# Fitting a minibinder to a split barrel stress protein

How can a small protein cover exposed aromatic and methionine side chains while accommodating the polar groups among them? That is the problem posed by this site on a general stress protein with an FMN-binding split barrel domain, from Pseudomonadota. The starting binder has 64 residues, with two helices joined by a long loop.

Target sequence: MSNEADIRHRFWTELSQSPFVMIGLQGSHEHSLPMTAQLDPGANHCFWFYTTKDNRLAPGGAAMAQFAGKGHYLFACIDGTLVPETDPAVIDRYWTHEVAAWYPGGRQDPNLLMLRFDLGHAEIWRADMSLGGVFKQMFGGDVRDEMRGKHVEVSL

Starting binder: MTEEQKKYVEKMEKSFDYYNDNGGRIIFGNGGFKFDPDSTEEEKELLRTFIYYFDFFFKYFLRS

Predicted structure:
């Protein structure tokens, strides 16, 4: 089994356990936004977000998601594309009462915008030490060189 | 490591743990984050701390 296949499997496993990403449009100088990724077990090239039409992600297009896995052994920067998801079946699939609380008009709320993030290239770092160990390296030397050399580049 | 550096490491770890356990309690609007109404001020500060360190960690440390 290839190293890339193992890394892709680990990424989706980690994402399913803590499905929170920070995402921003390419070229933006603003902080990335925390979003909850809605996952489809049969889809391994995209995930979705419920958001609003006034959200700064609404223009869509080229974007980058950043992920820190629970336990802090996997970190990913993922390039991809945000596009509107308009299929009511997809919008309905992840609709919970928690989601509904944000939309007074329900699924027909005029401010509702569902975005699909189509994944492309990712840089994935796997740490072989705790997050505290990684952070301590930031104070003790040229930590950039140690961590940069440990990433793998993959297509998702 | 100095005691101050140890405190920074602990704060960063706590903020990342908080985000991993609680990231679903945030929704994003026009002017920034909306917190779960039941969030304490300590929890809000952990999330703000996470966002600050997260940006630094990815942009400055990992991808630089």
């Amino acid at each position: 089994m290839s190293n890339e296949a193992d890394i892709r499997h680990r990424f989706w496993t980690e994402l399913s356990q803590s499905p929170f990403v920070m995402i921003g449009l390419q070229g933006s100088h603003e902080h990335s936004l925390p979003m909850t990724a809605q996952l489809d077990p049969g889809a391994n090239h995209c995930f979705w977000f419920y958001t609003t039409k006034d959200n700064r992600l609404a223009p869509g297009g080229a974007a980058m998601a950043q992920f820190a896995g629970k336990g802090h052994y996997l970190f990913a920067c993922i390039d991809g594309t945000l596009v509107p998801e308009t299929d009511p079946a997809v919008i309905d699939r992840y609709w919970t009462h928690e989601v509904a609380a944000w939309y007074p008009g329900g699924r027909q709320d005029p401010n509702l915008l569902m975005l699909r993030f189509d994944l492309g290239h990712a840089e994935i770092w796997r740490a072989d030490m705790s997050l505290g160990g990684v952070f301590k390296q930031m104070f003790g030397g040229d930590v950039r060189d140690e961590m940069r050399g440990k990433h793998v580049e993959v297509s998702l | 490591m100095t005691e101050e550096q140890k405190k920074y490491v602990e704060k960063m770890e706590k903020s990342f743990d908080y985000y991993n356990d609680n990231g679903g309690r945030i929704i994003f609007g026009n002017g920034g984050f909306k917190f779960d109404p039941d969030s304490t001020e300590e929890e809000k500060e952990l999330l703000r701390t996470f966002i600050y360190y997260f940006d630094f960690f990815f942009k400055y440390f990992l991808r630089s």

All structures and outcomes here are computed, and none has been checked by experiment. Each candidate is made from and compared with the reference, the best design so far.

## 1. F33W

Binder Phe33, in the loop, rests against target Pro34. What does a larger aromatic ring do here?

The mutation is predicted to be harmless, and the reference stays. Trp33 meets the same proline, so the extra ring area seems to find little use.

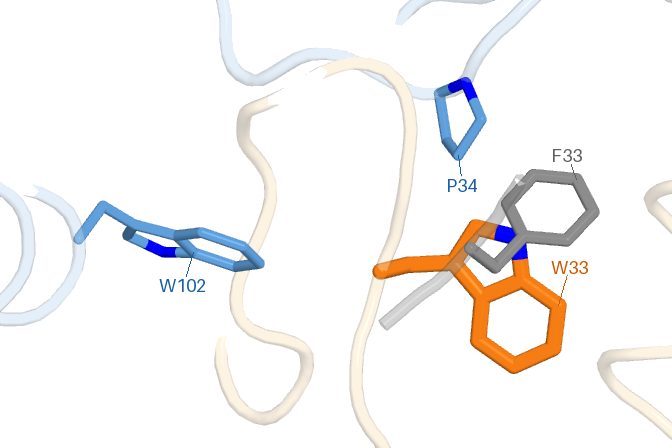
F33W near target Pro34 and Trp102, with the old side chain gray, the new one orange and target residues blue. Only one of the repeated predictions is pictured each time, with dashes for its possible hydrogen bonds; the description keeps to bonds found in a majority of the models.

## 2. G23S

Binder Gly23, in the first helix, only grazes target Phe20. Does adding a small polar side chain matter?

Predicted binding is about the same, and serine is not kept. Ser23 makes fuller contact with Phe20, but binder Asn20 loses its hydrogen bond to target His72, which may offset the gain.

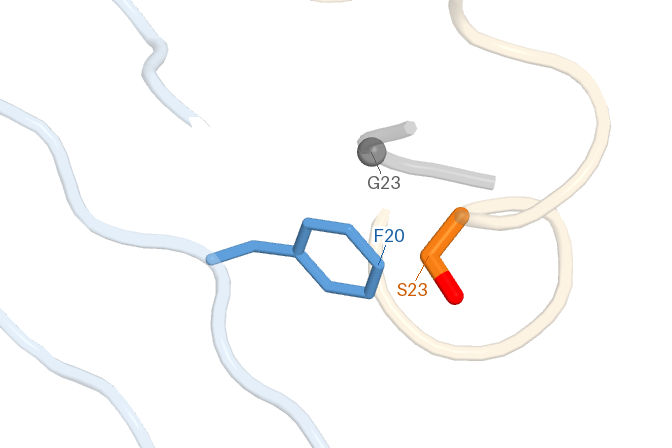
G23S beside target Phe20.

## 3. I26R/S64V

Binder Ile26 lies against target Pro34, while the binder's terminal Ser64 brushes target Arg144 and Arg148. What follows from making the first charged and the second nonpolar?

The pair is predicted to be neutral, leaving the reference unchanged. Arg26 gives up the proline and skims target Trp102, and Val64 just reaches Arg144. Gains and losses elsewhere appear to balance.

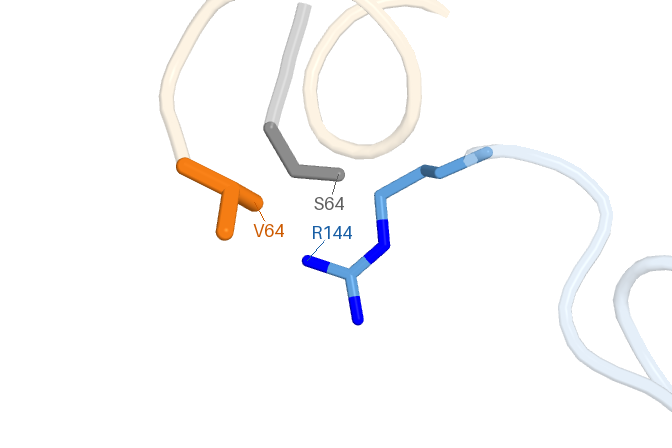
S64V beside target Arg144.

## 4. I51P

Binder Ile51, in the second helix, touches target Met22 and His31. How does proline fare in its place?

This candidate is predicted to bind better and becomes the reference. Pro51 keeps both partners, binder Tyr52 gains contact with His31, and binder Asn30 forms hydrogen bonds to target Thr52 and Asn55. Proline often disrupts helices, but here its restricted backbone may position the surrounding binder more favorably.

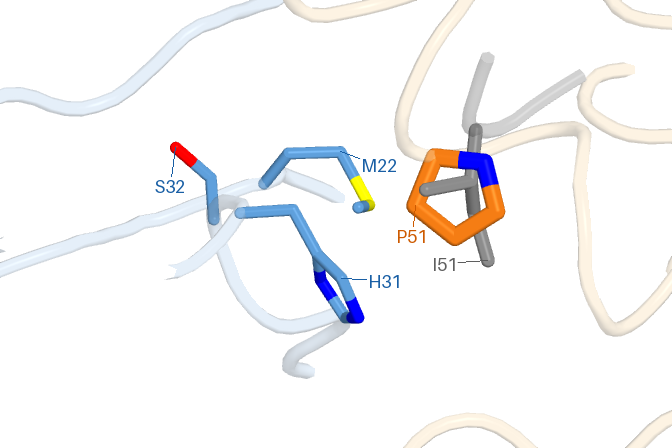
I51P with target Met22, His31 and Ser32.

## 5. F16A/K59R

Binder Phe16, in the first helix, sits among target Ala68, Leu131 and Phe135. Binder Lys59, in the second, touches target Met64. What happens when the ring is removed and lysine becomes arginine?

Predicted binding is far worse, and the pair is dropped. The binder cannot be placed reliably, so its new contacts are unknown. An emptied hydrophobic pocket is a plausible cause, although this candidate cannot separate the mutations.

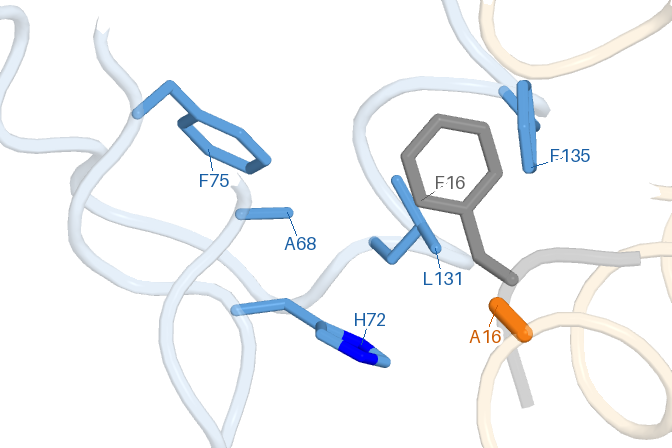
F16A with target Ala68, Leu131 and Phe135.

## 6. E13L/P51L

Binder Glu13, in the first helix, hydrogen bonds to the backbone of target Gly132 and touches Phe135. Binder Pro51 meets target Met22 and His31. What does leucine at both positions do?

The combination is predicted to be harmful and is set aside. The binder shifts: Leu13 now meets target His72 and Met129, and Leu51 retains only Met22. Losing either glutamate's hydrogen bond or proline's constraint could be responsible.

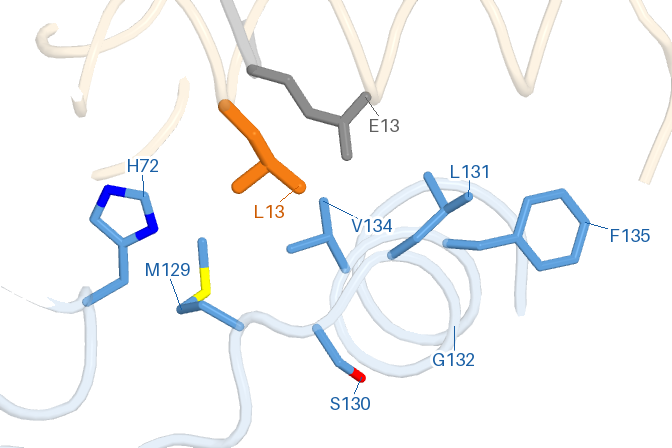
E13L with target His72, Met129, Gly132 and Phe135.

## 7. F16Y/P51L

Binder Phe16 contacts target Ala68, Leu131 and Phe135, and binder Pro51 contacts target Met22 and His31. How does a hydroxyl on the ring combine with leucine at position 51?

The candidate is predicted to bind far worse, so the reference stands. No dependable arrangement of the complex emerges. Burying a hydroxyl among nonpolar groups may be costly, but P51L could share the blame.

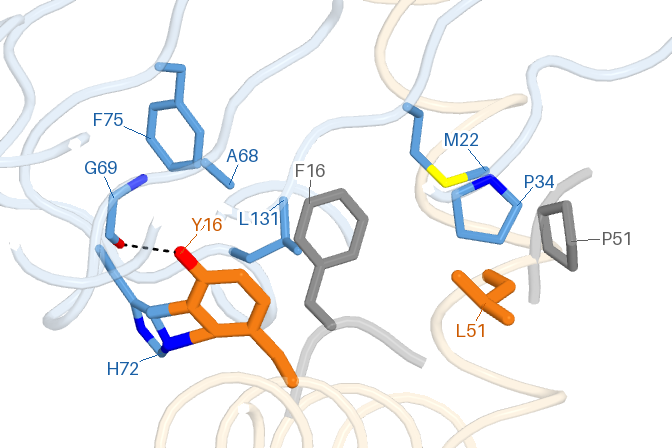
F16Y/P51L with target Met22, Ala68, His72 and Leu131.

## 8. V9A

Binder Val9, in the first helix, nestles against target Phe135, Lys136 and Phe139. What is the effect of trimming it to alanine?

Trimming is predicted to be harmful, and valine stays. Ala9 still reaches Phe135 but loses Lys136 and Phe139, suggesting that valine's branches fill useful space against this target helix.

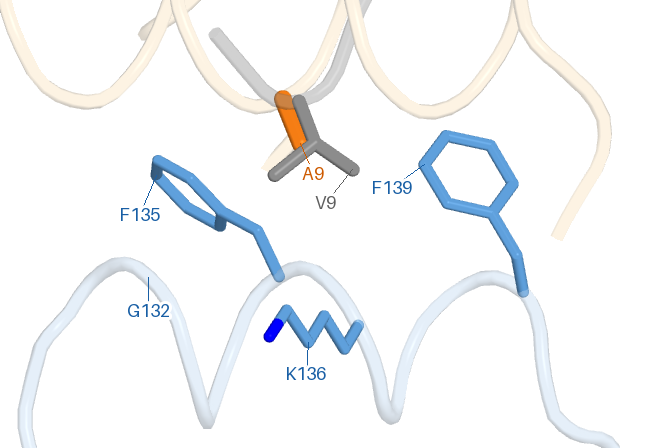
V9A with target Phe135, Lys136 and Phe139.

## 9. F16V

Binder Phe16 occupies the space between target Ala68, Leu131 and Phe135. How does a smaller hydrophobic residue compare when nothing else changes?

Valine is predicted to be very harmful and is rejected. The complex again has no trustworthy geometry. This time position 16 is isolated, and hydrophobicity alone looks insufficient. Valine probably lacks the ring's reach, and it is also less suited to a helix.

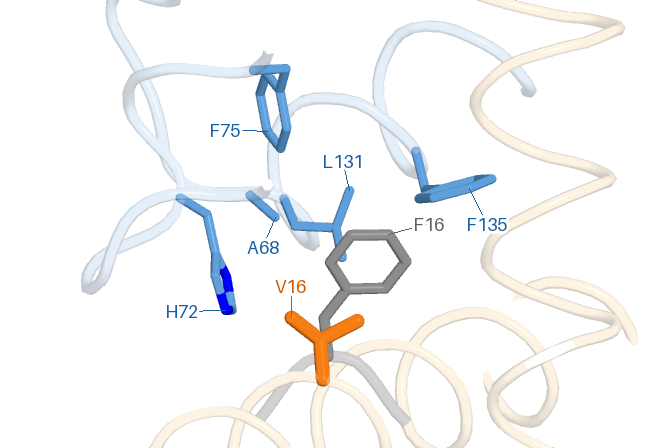
F16V with target Ala68, Leu131 and Phe135.

## 10. K59L

Binder Lys59 lies against target Met64. What comes of offering that methionine a leucine?

The result is far worse predicted binding, so lysine remains. No reliable placement is found, and the original contact does not explain so large a loss. Lysine's charge, length or flexibility may matter.

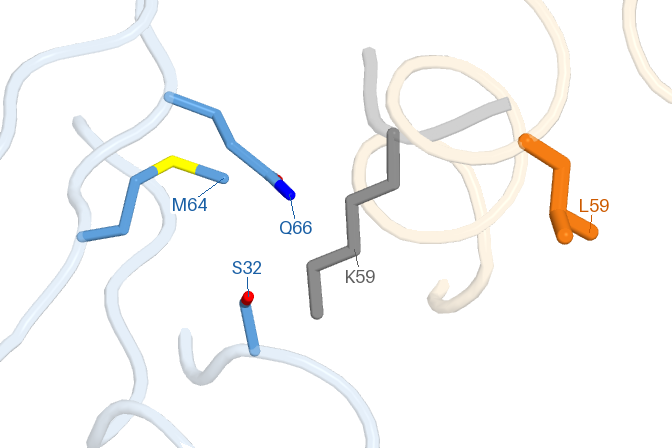
K59L laid onto the earlier design's pose, with target Ser32, Met64 and Gln66.

## 11. G29P

Binder Gly29, in the loop, makes only glancing contact with target Met35 and Trp102. What happens when this flexible residue becomes proline?

The mutation is predicted to be helpful and joins I51P in the reference. Pro29 fits against target Glu98, Val99 and Trp102. Binder Gly32 gains a hydrogen bond between its backbone and that of target Pro34, while binder Asn30 loses its bonds to target Thr52 and Asn55. Proline likely supplies nonpolar surface and steadies the loop.

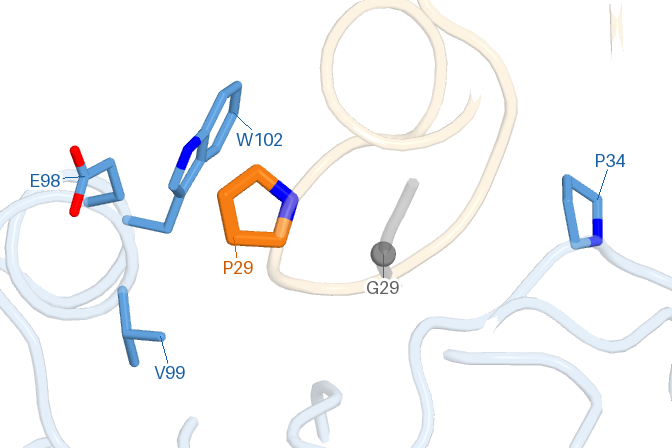
G29P with target Pro34, Glu98, Val99 and Trp102.

## 12. F57M

Binder Phe57, in the second helix, contacts target Phe75, Val134 and Phe135. How does methionine compare with the ring?

Predicted binding hardly changes, and the reference keeps phenylalanine. Met57 touches target Phe75 and Leu131, so a flexible nonpolar chain seems able to cover this patch in another way.

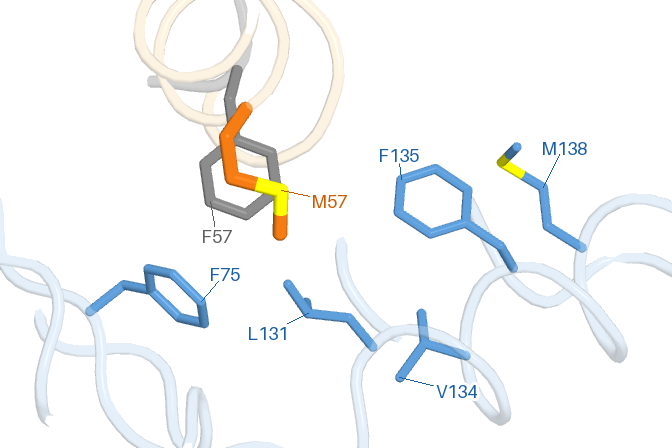
F57M with target Phe75, Leu131, Val134 and Phe135.

## 13. G24R

Binder Gly24, in the first helix, is just within reach of target Phe20. What does a long, charged side chain change?

Arginine is predicted to be harmless but is not adopted. Arg24 leans on Phe20, while binder Phe33 loses contact with target Met22. Adding a local contact need not improve the whole interface.

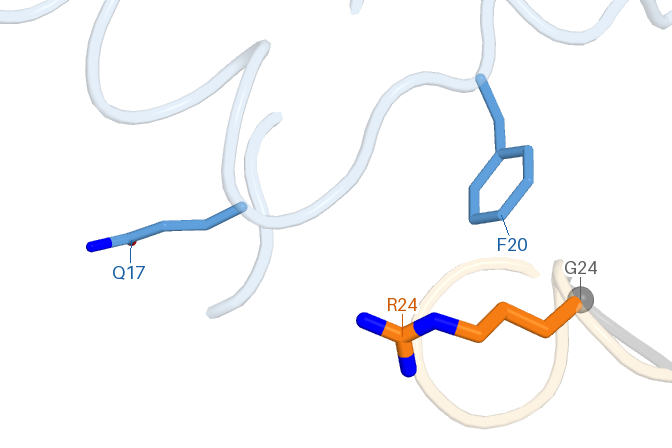
G24R with target Gln17 and Phe20.

## 14. G23A/F28A

Binder Gly23 grazes target Phe20, and binder Phe28, in the loop, rests on target Trp102. What results when both become alanine?

Together they are predicted to be helpful, and both enter the reference. Ala23 settles against Phe20, Ala28 still touches Trp102, and binder Lys34 gains contact with that tryptophan. Alanine may stabilize the helix at position 23 or relieve crowding at 28, but neither mutation is tested alone.

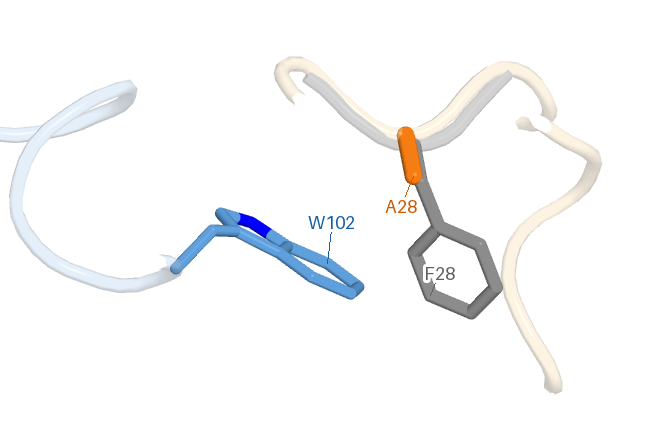
F28A beside target Trp102.

## 15. P29E

Binder Pro29 lies against target Glu98, Val99 and Trp102. How does glutamate fare there?

This candidate is predicted to bind far worse, and proline is retained. The binder shifts, Glu29 only brushes Trp102, and binder Ala28 loses that contact. Removing proline may loosen the loop, and a negative charge near Glu98 could add repulsion.

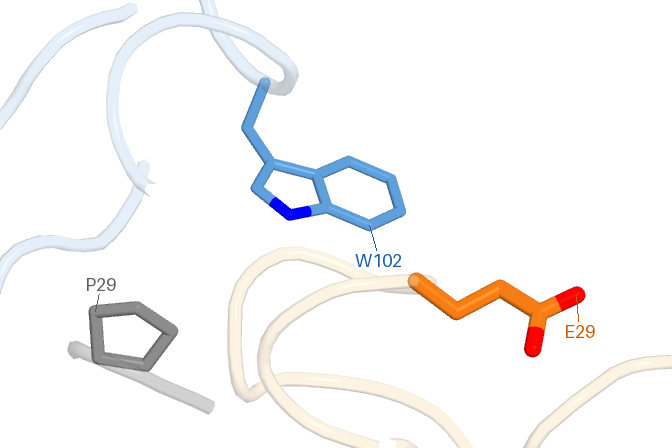
P29E near target Trp102, with the old binder laid onto the new pose.

## 16. N20E/I27V

Binder Asn20, in the first helix, hydrogen bonds to target His72 and the backbones of Ala68 and Gly69. Binder Ile27, in the loop, touches target Phe20, Pro34 and Met35. What do a longer acid and a shorter hydrophobic residue do?

The pair is predicted to make little difference and is not carried forward. Glu20 keeps the His72 bond, bonds to the backbone of target Gly71 and touches Lys70. Val27 preserves isoleucine's partners. Both replacements seem to perform much the same jobs as before.

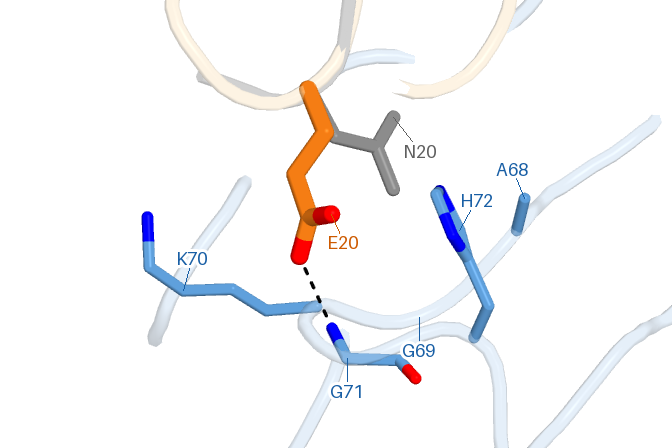
N20E with target Ala68, Gly69, Lys70, Gly71 and His72.

## 17. F57R

Binder Phe57 sits against target Phe75, Val134 and Phe135. What happens with arginine in this position?

The mutation is predicted to be very harmful and is discarded. Arg57 touches target Phe75 and Leu131, while binder Met12 and Glu13 lose contact with target Met138 and Phe135, respectively. Methionine at position 57 reaches the same partners without penalty, so the likely cost is placing a charge in nonpolar surroundings.

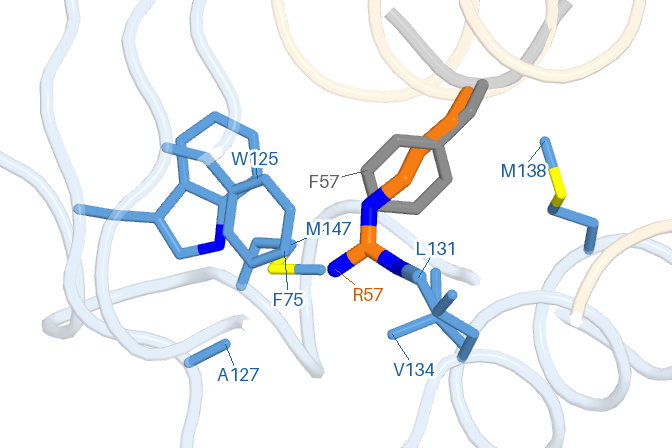
F57R with target Phe75, Leu131, Val134 and Met138.

## The resulting design and what the target asks for

The best design carries G23A/F28A/G29P/I51P and is predicted to bind far better than the start, with a confidently modelled interface.

Final binder: MTEEQKKYVEKMEKSFDYYNDNAGRIIAPNGGFKFDPDSTEEEKELLRTFPYYFDFFFKYFLRS

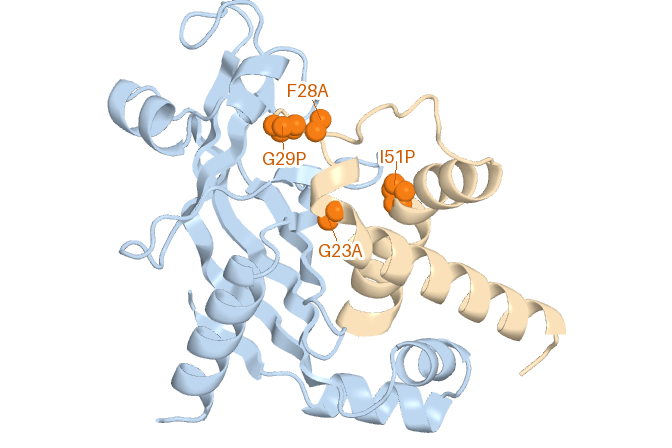
The final complex, with the target pale blue, the binder pale orange and side chains that differ from the start as orange spheres.

The predictions favor nonpolar coverage of the target helix spanning Leu131 to Phe139. On the binder, that means phenylalanine at 16, valine's bulk at 9 and an uncharged hydrophobic residue, phenylalanine or methionine, at 57. They also favor proline at binder position 29, against target Trp102, and at 51, against target Met22 and His31, along with the binder's Ala23 and Ala28 as a pair and its Lys59.

Polar contacts accompany this core in the model. Binder Glu13 and Asn20 bond to target backbone, and binder Arg63 forms salt bridges with target Asp79 and Glu123, although no candidate isolates their contributions. Extra bulk at binder positions 24 and 33 brings no predicted benefit. The predictions argue against shrinking binder residues 9 or 16, putting glutamate at 29 or arginine at 57, and replacing Lys59 with leucine.